# Tuning a nanobody against a DpnII-like domain

A surface that mixes oily and acidic side chains asks two things of a binder. It must cover the nonpolar groups closely, and it must give any carboxylate it buries a substitute for the water it displaces. That is the problem at this largely helical site on a type II restriction endonuclease DpnII-like domain-containing protein.

Target sequence: MAECIKCGQFTKYNGGLCTKCYNEKNNKDSGPEDKDIDEDEDEGGLTENERKYRYGMIKGRIAETLIQELFLSLEYNVFRYGMENTIPGIMELLKGVRSDVSQHIRRMPDFVIQHPKTKEVYFIEVKFRASGDFKKKDLPKDYPYENAYIILVSKKHIKCLTVQELLDGKEITPESRNYLGNRKEFDLDKDVIIDFCNFAIQFFESV

Starting nanobody (VHH): EVQLVESGGGVVQPGGSLRLSCVASRIIISIRVMAWYRQTPGNQRDWLATIVSFGFQVYADSVKGRFTVSRDNAKNTVYLQMNSLRPEDTALYYCRDRTNNYWGQGTLVTVSS

Structure prediction before any mutation:
């Protein structure tokens, strides 16, 4: 058990916030959010909203691991980058800070990868979305890494656009054809990517 | 200390088979990305095959259909089954933990008549 980083009460599962503060924060204006107050089903553990939050976090971590292992298997160098991997505890230090530097730190992509032959480096941000949709509105406001690659893992496909392409109006949808294997700069073996996607789809369907 | 120990190398005739083993100590291979490489004199190490933590396998074109990577988690061992061996497969073969970047010492495979 740890103390809530907002109110000091003990917290169980809410990323450093107690259940009450977590539910209030999901409203985005510090006010209560009705769908966050489903406390009637106390099963001696997590509420339904807390379970959904945890499953989403787990699927996101699994997607990041799958993408990391894909690039490692294709002989890329892969470096975990993100704020907590680079500067432990930095989120607490940046609380309430709104400088350009703080925005870049908060929005660090998940990985830096390096192509095994050209040595070119890329920022990679991995997302999991069961819907298979990722659009400009899904980017954080004022996202500073315009050349970062968003890799969207869904139950049926793995697709990729840069942040700049999203800002320019391109979208990832279930019908779009922006498959990860089509990114020529990554020089990926398309048969390997197709086989990997089929394997990953089976994995996510079982969870 | 982490050790990767390859074995099973030796001399074999063209068309023959060998199974290489890589026994790991002080790491758990079931949660690692493990790979095989080979090196001939005067050349850099060539990647051959990779097995990821969840079981997906990737092969270099030069060995597809002839080599198979596998893992026995109970023995903490990675295998490379090499079939239909050719003289150009003669090399020092290395096991590597790609997740932590550890290398084994190598095991020599010689394919000659």
């Amino acid at each position: 058990m740890a103390e809530c980083i907002k109110c000091g009460q003990f917290t169980k599962y809410n990323g450093g916030l107690c259940t009450k503060c977590y539910n209030e924060k999901n409203n985005k204006d510090s006010g209560p959010e009705d769908k966050d107050i489903d406390e009637d089903e106390d099963e001696g553990g997590l509420t339904e909203n807390e379970r959904k939050y945890r499953y989403g976090m787990i699927k996101g971590r699994i997607a990041e691991t799958l993408i990391q292992e894909l690039f490692l298997s294709l002989e890329y160098n892969v470096f975990r980058y993100g704020m907590e991997n680079t500067i432990p505890g930095i989120m607490e230090l940046l609380k309430g800070v709104r400088s350009d530097v703080s925005q870049h730190i908060r929005r660090m992509p998940d990985f830096v990868i390096q192509h095994p032959k050209t040595k070119e480096v890329y920022f990679i941000e991995v997302k999991f979305r069961a819907s298979g949709d990722f659009k400009k509105k899904d980017l954080p406001k004022d996202y500073p890494y315009e050349n970062a690659y968003i890799i969207l893992v869904s139950k049926k496909h793995i697709k990729c656009l840069t942040v700049q392409e999203l800002l320019d109006g391109k979208e990832i949808t279930p019908e779009s054809r922006n498959y990860l294997g089509n990114r020529k700069e990554f020089d990926l073996d398309k048969d390997v990517i197709i086989d990997f996607c089929n394997f990953a789809i089976q994995f996510f369907e079982s969870v | 200390e982490v050790q990767l120990v390859e074995s099973g190398g030796g001399v074999v005739q063209p068309g023959g088979s060998l199974r290489l083993s890589c026994v790991a100590s002080r790491i758990i291979i079931s949660i690692r990305v493990m790979a095989w490489y080979r090196q001939t004199p005067g050349n850099q190490r060539d990647w051959l095959a990779t097995i990821v933590s969840f079981g997906f396998q990737v092969y270099a074109d030069s060995v597809k259909g002839r080599f198979t990577v596998s893992r026995d988690n109970a023995k903490n061992t990675v295998y490379l089954q090499m079939n239909s061996l050719r003289p150009e497969d003669t090399a020092l073969y290395y096991c590597r933990d790609r997740t932590n970047n550890y290398w084994g010492q190598g095991t020599l495979v010689t394919v000659s008549s």

All structures and binding outcomes here come from computation, not measurement. Residues are numbered sequentially along each chain, not by an antibody scheme.

In the starting model, the nanobody's CDR2 loop places F54 and F56 against a hydrophobic patch that includes the target's L66, F196 and F199, while the neighboring S53 hydrogen-bonds to target E69. Framework residues Y37 and W47 and CDR3 residue R98 gather around target E75. Each round mutates the nanobody and compares the result with the working design, the best so far.

## Round 1: V52A and S53N

Predicted binding is far weaker, and the starting sequence remains the working design. V52 lies against target E69, and S53 hydrogen-bonds to it through both backbone and side chain. Shrinking one and enlarging the other may spoil that fit, but the variant has no reliable pose to inspect.

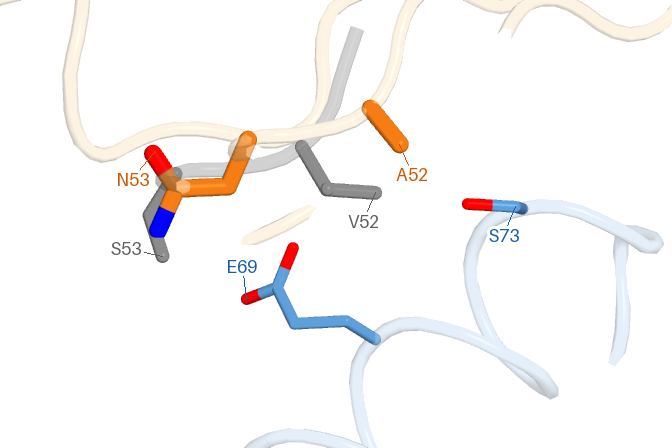
Nanobody mutations S53N and V52A beside target E69 and S73, with old side chains gray, new ones orange and target residues blue. These views use one predicted model apiece and draw its polar contacts as dashes; the text follows the consensus of the predictions, so the two can differ.

## Round 2: T50N and G55I

This pair comes out far behind in the prediction and is dropped. T50 rests on target S73, while G55 has no steady contact. Glycine permits backbone angles that isoleucine resists, so the turn between F54 and F56 may suffer. Without a dependable model of the complex, neither mutation can be singled out.

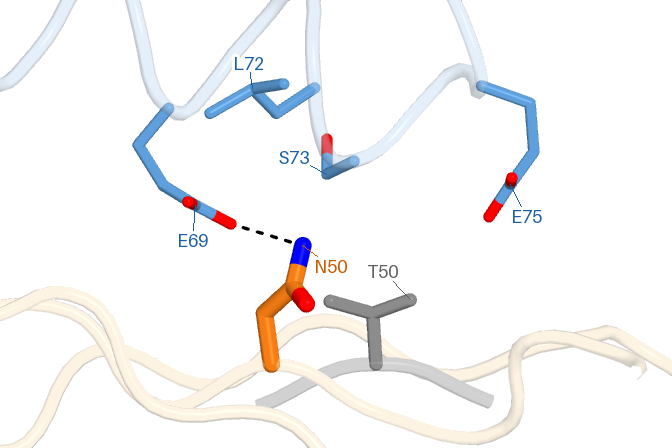
T50N with target E69, L72, S73 and E75.

## Round 3: I31L and V52D

Predicted affinity decreases sharply, and no convincing pose emerges. I31, in CDR1, has no stable target contact to lose. The likelier problem is aspartate 52, which would put a negative charge where valine meets the target's acidic E69.

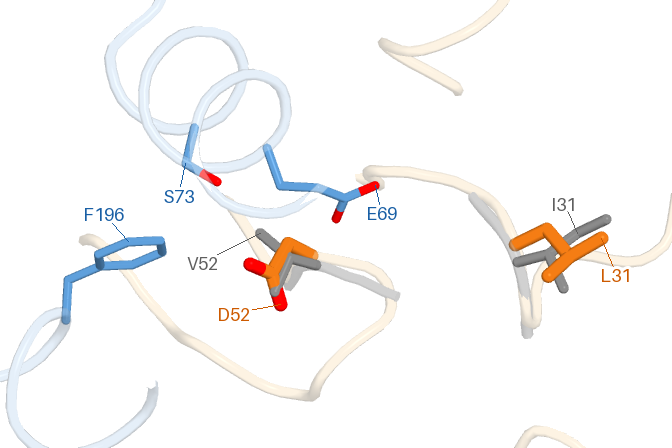
V52D and I31L with target E69, S73 and F196.

## Round 4: S30G and V52T

Predicted binding is stronger, and both mutations enter the working design. Position 30 has no steady contact before or after. T52 keeps valine's branched shape and its contact with target E69, but offers a hydroxyl that may suit the polar neighbor better. F54 also gains contact with target T65 and F203. The credit cannot be divided between the two mutations.

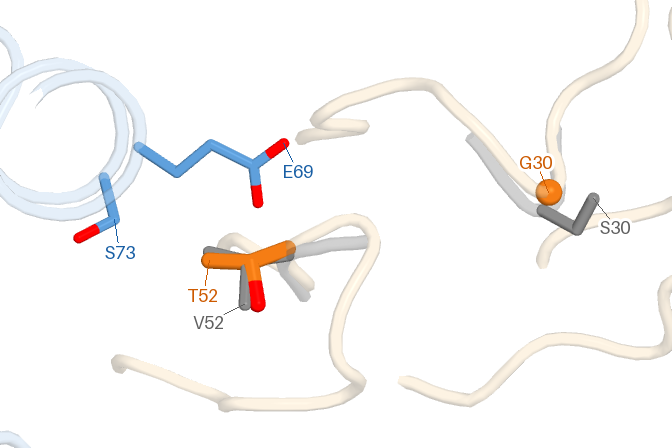
V52T and S30G with target E69 and S73.

## Round 5: I29V and T52L

The variant falls far behind in the prediction, so T52 stays. Position 29 makes no steady contact in either form. L52 still meets target E69 and now reaches F196, and R98 adds a hydrogen bond to the backbone of target L72, but F56 loses target V192. These contacts do not explain so large a drop, though leucine may crowd the loop.

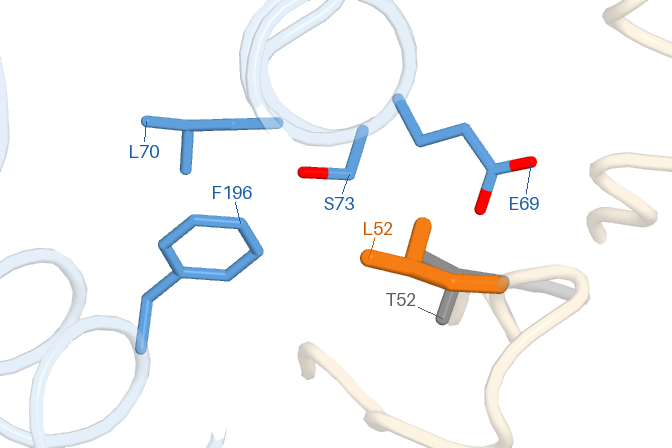
T52L with target E69, L70, S73 and F196.

## Round 6: F54S and F56K

Predicted affinity decreases greatly, leaving no trustworthy pose. In the working design, F54 touches target T65, L66, E69, F199 and F203, and F56 touches V192, D195, F196 and F199. A small serine and a charged lysine are probably poor replacements for the broad nonpolar faces of these rings.

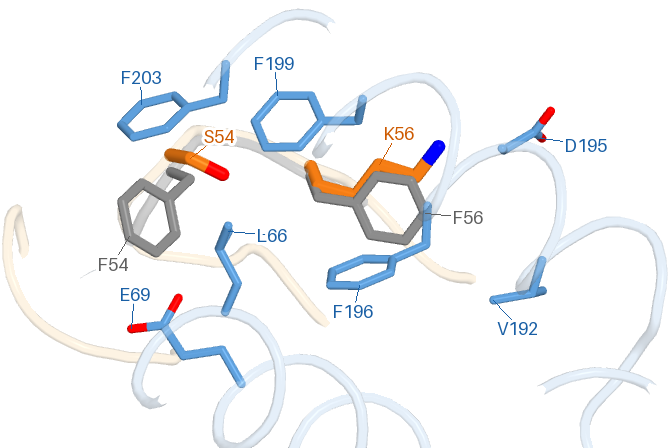
F54S and F56K laid onto the earlier design's pose, with target residues including L66, F196 and F199.

## Round 7: Q57I and V58Y

This variant comes out ahead in the prediction and becomes the working design. Position 57 has no steady contact either way. Where V58 reaches only target V192, Y58 also lies against S73, D195 and F196 and hydrogen-bonds to D195. A ring tipped with a hydroxyl plausibly suits this mix of oily and acidic groups.

Other contacts shift too. F54 trades target F203 for F196, R98 settles against L72, and T50 and T52 loosen from S73 and E69, respectively.

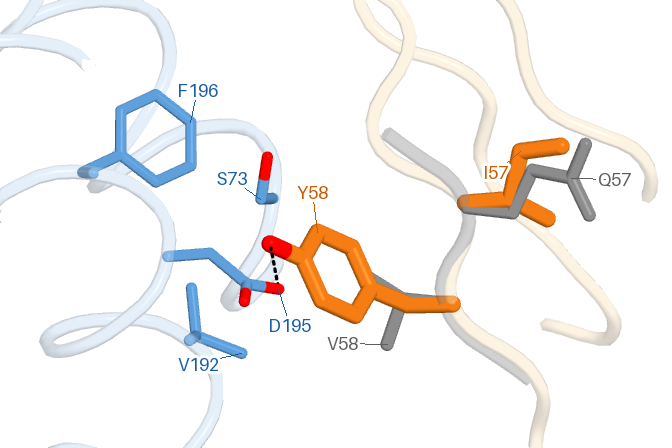
V58Y and Q57I with target S73, V192, D195 and F196, the old binder laid onto the new pose.

## Round 8: T52D and Y58D

Predicted binding is much weaker, and the variant cannot be placed with confidence. T52 only grazes target E69, S73 and F196, whereas Y58 makes broad contact and bonds to D195. The mutations remove that ring and set acids near both E69 and D195, so charge repulsion is a reasonable inference, as in round 3.

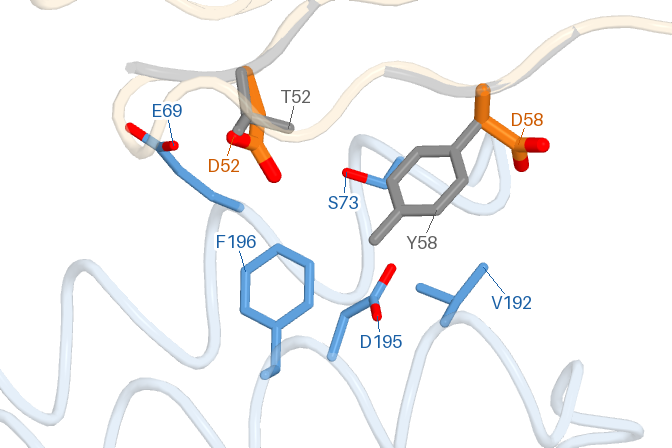
Y58D and T52D laid onto the earlier design's pose, with target residues including E69 and D195.

## Round 9: F56A and Y58R

The pair comes out behind in the prediction and is set aside. A56 loses the ring's contacts with target D195, F196 and F199. R58 touches target S73, L74 and V192 and hydrogen-bonds to the S73 backbone, but forms no salt bridge with D195. T50 regains S73. These new contacts apparently cannot make up for the lost aromatic surface.

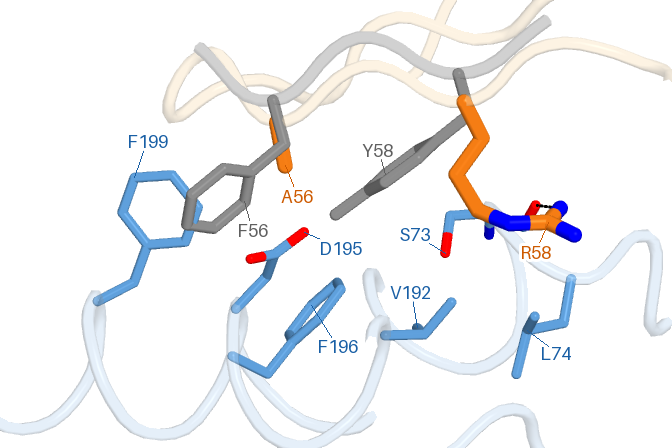
Y58R and F56A with target residues including S73, D195, F196 and F199.

## Round 10: Y58V and N100D

Predicted affinity is about the same, and the working design keeps Y58 and N100. Position 100 has no steady contact in either version. V58 retains only target V192, but the pose shifts, restoring contacts from T50 to target S73, T52 to E69 and F56 to V192. This may offset the missing ring, and it cautions against crediting tyrosine alone for round 7.

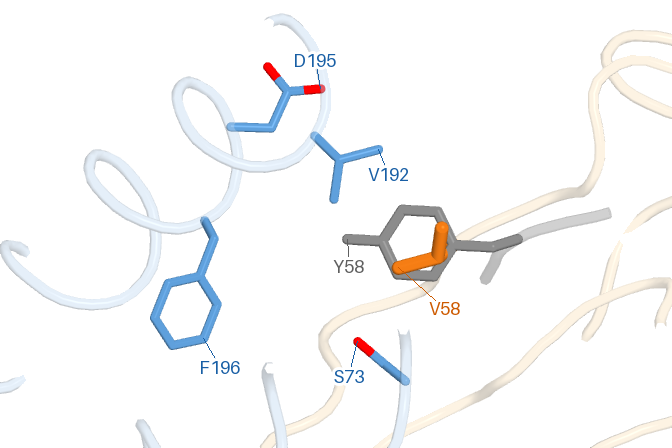
Y58V with target S73, V192, D195 and F196.

## Round 11: I31N and S53K

Predicted affinity decreases steeply. N31 gives up only a faint touch on target E69. K53 lies against E69 but loses serine's hydrogen bonds and forms no salt bridge in their place. F54 also slips off target T65, while R98 gains contact with E75. An opposite charge nearby seems a poor substitute for well-placed hydrogen bonds.

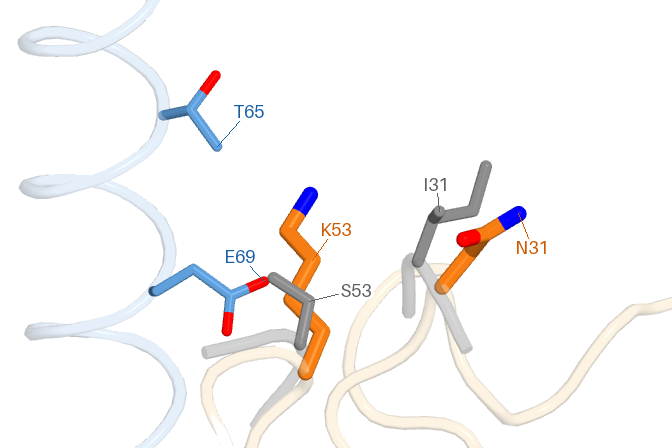
S53K and I31N with target T65 and E69.

## Round 12: S53G and F56S

The prediction puts this variant far behind, with no credible pose. Glycine removes the hydroxyl that bonds to target E69 and makes the loop more flexible. Serine removes the ring that covers target D195, F196 and F199. Either loss could be responsible.

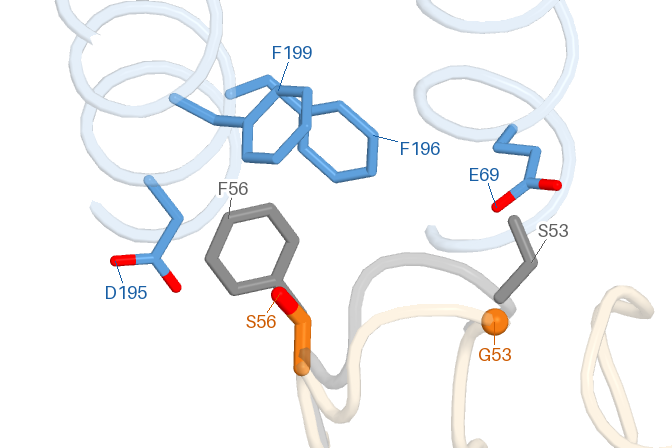
F56S and S53G laid onto the earlier design's pose, with target E69, D195, F196 and F199.

## Round 13: T52A and S53T

Predicted binding is far weaker, and the working design stands. Position 52 still only brushes the target, and T53 preserves serine's hydrogen bonds to E69 while adding close contact. W47 gains a hydrogen bond to target E75, but F54 loses T65 and Y58 draws back from D195. These modest changes leave the size of the drop unexplained.

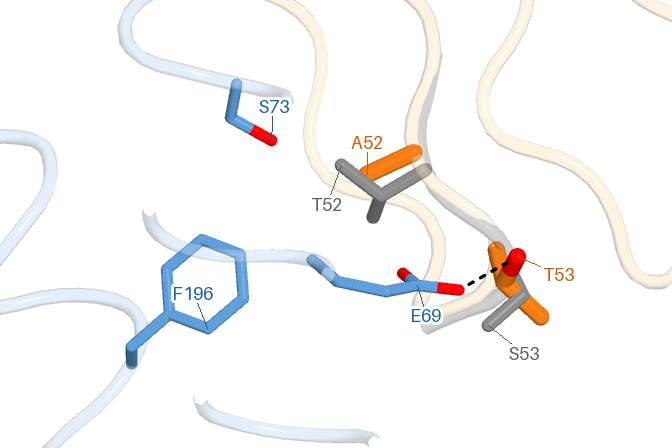
S53T and T52A with target E69, S73 and F196.

## Round 14: T50V and S53P

Predicted affinity increases, and both mutations are carried forward. V50 sits against target S73, which threonine only skims. Proline has neither a hydroxyl nor a backbone NH, so P53 rests on target E69 without hydrogen-bonding to it. Its neighbors take over: T52 and the backbone of F54 now bond to E69, although F54 loses F196.

Proline may hold the loop in a shape that aims these donors at the acid, but valine could share the credit. Unlike in round 11, the lost hydrogen bonds are replaced.

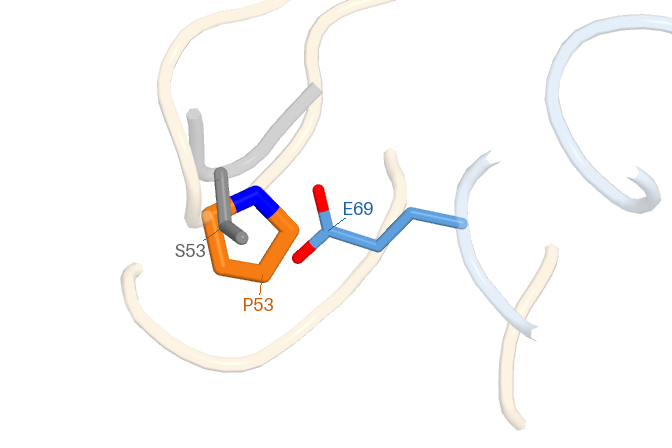
S53P with target E69.

## Round 15: V50Y and R98Y

The variant lands far behind in the prediction and is discarded. It adopts a different pose, with Y50 against target K190 and I194 and Y98 against I194. Gone are V50's contact with S73 and R98's salt bridge to E75, hydrogen bond to the Y76 backbone and contact with L72. Extra bulk at 50, lost charge at 98, or both may dislodge the nanobody.

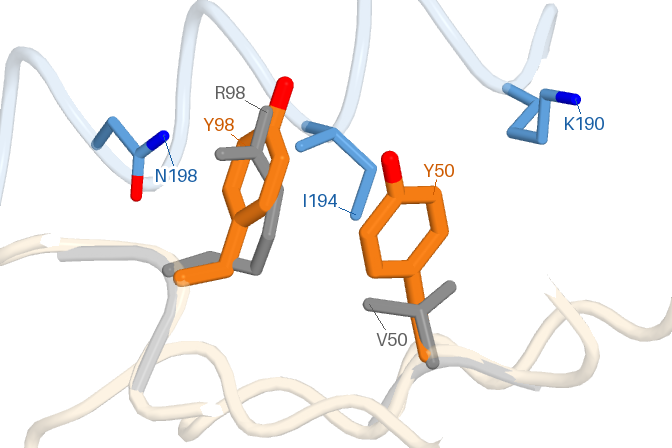
R98Y and V50Y with target K190, I194 and N198, the old binder laid onto the new pose.

## Round 16: P53T and F56Y

Predicted binding is weaker, so P53 and F56 stay. T53 hydrogen-bonds to target E69, but T52 loses its hold on that residue, and F54 trades target T65 for F196. Y56 keeps target D195 and F199 and bonds to the D195 backbone, yet gives up L66 and F196. Satisfying its hydroxyl may draw the ring away from the hydrophobic patch, though the loss of proline could matter too.

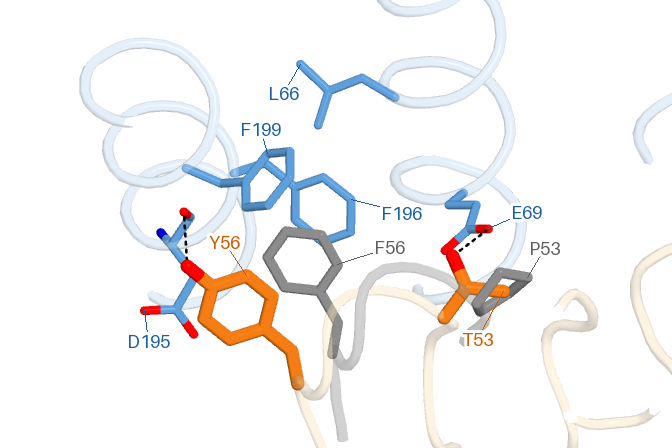
F56Y and P53T with target L66, E69, D195, F196 and F199.

## Round 17: F54R and F56Y

Predicted affinity decreases drastically, and no reliable pose is found. Y56 still allows a pose in round 16, so suspicion falls mainly on R54. Although arginine could in principle pair with target E69, it would bring a charge to the spot where phenylalanine covers L66 and F199.

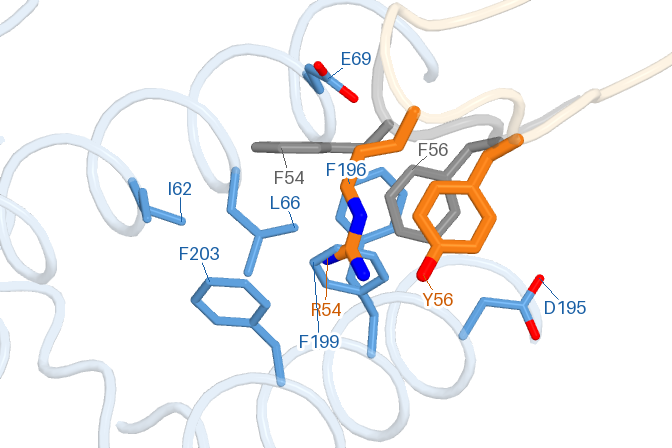
F54R and F56Y laid onto the earlier design's pose, with target residues including L66, E69, F196 and F199.

## What the target wants

The best design is the one from round 14, carrying S30G, T50V, V52T, S53P, Q57I and V58Y. It comes out far ahead of the start in the prediction, with a confidently modelled interface.

Final nanobody: EVQLVESGGGVVQPGGSLRLSCVASRIIIGIRVMAWYRQTPGNQRDWLAVITPFGFIYYADSVKGRFTVSRDNAKNTVYLQMNSLRPEDTALYYCRDRTNNYWGQGTLVTVSS

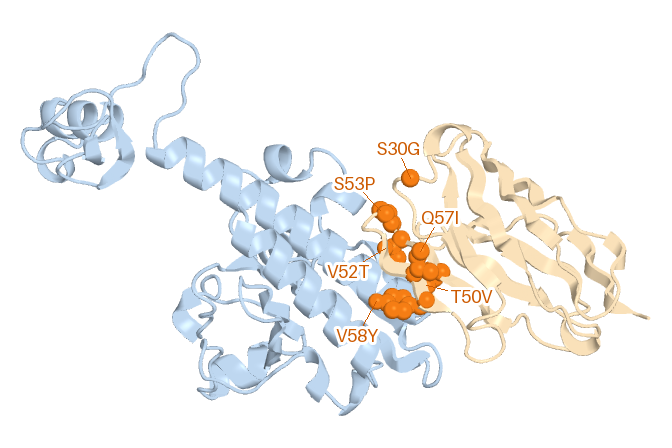
The whole final complex, with the target pale blue, the nanobody pale orange and side chains that differ from the start as orange spheres.

The predictions favor phenylalanine at nanobody positions 54 and 56, covering the patch around target L66, F196 and F199. Tyrosine at 58 extends that cover and bonds to target D195, although a variant with valine there fares about as well.

Target E69 appears to want neutral hydrogen-bond donors from a compact loop, supplied by T52 and the F54 backbone on either side of P53. Beside them, V50 fits against target S73, and V33 against E69 and L72. Target E75 is met by Y37, W47 and the positive charge of R98. Of these supporting residues, V33, Y37 and W47 are never varied, and elsewhere G30 and I57 are carried along without steady contacts.

Because the mutations come in pairs, individual preferences remain inferences. The predictions argue against acids facing E69 or D195, small or polar replacements for the two phenylalanines, bulky side chains at 50 and 52, and giving up R98. They favor keeping the hydrophobic patch covered and the target's acids paired over simply adding hydrogen bonds.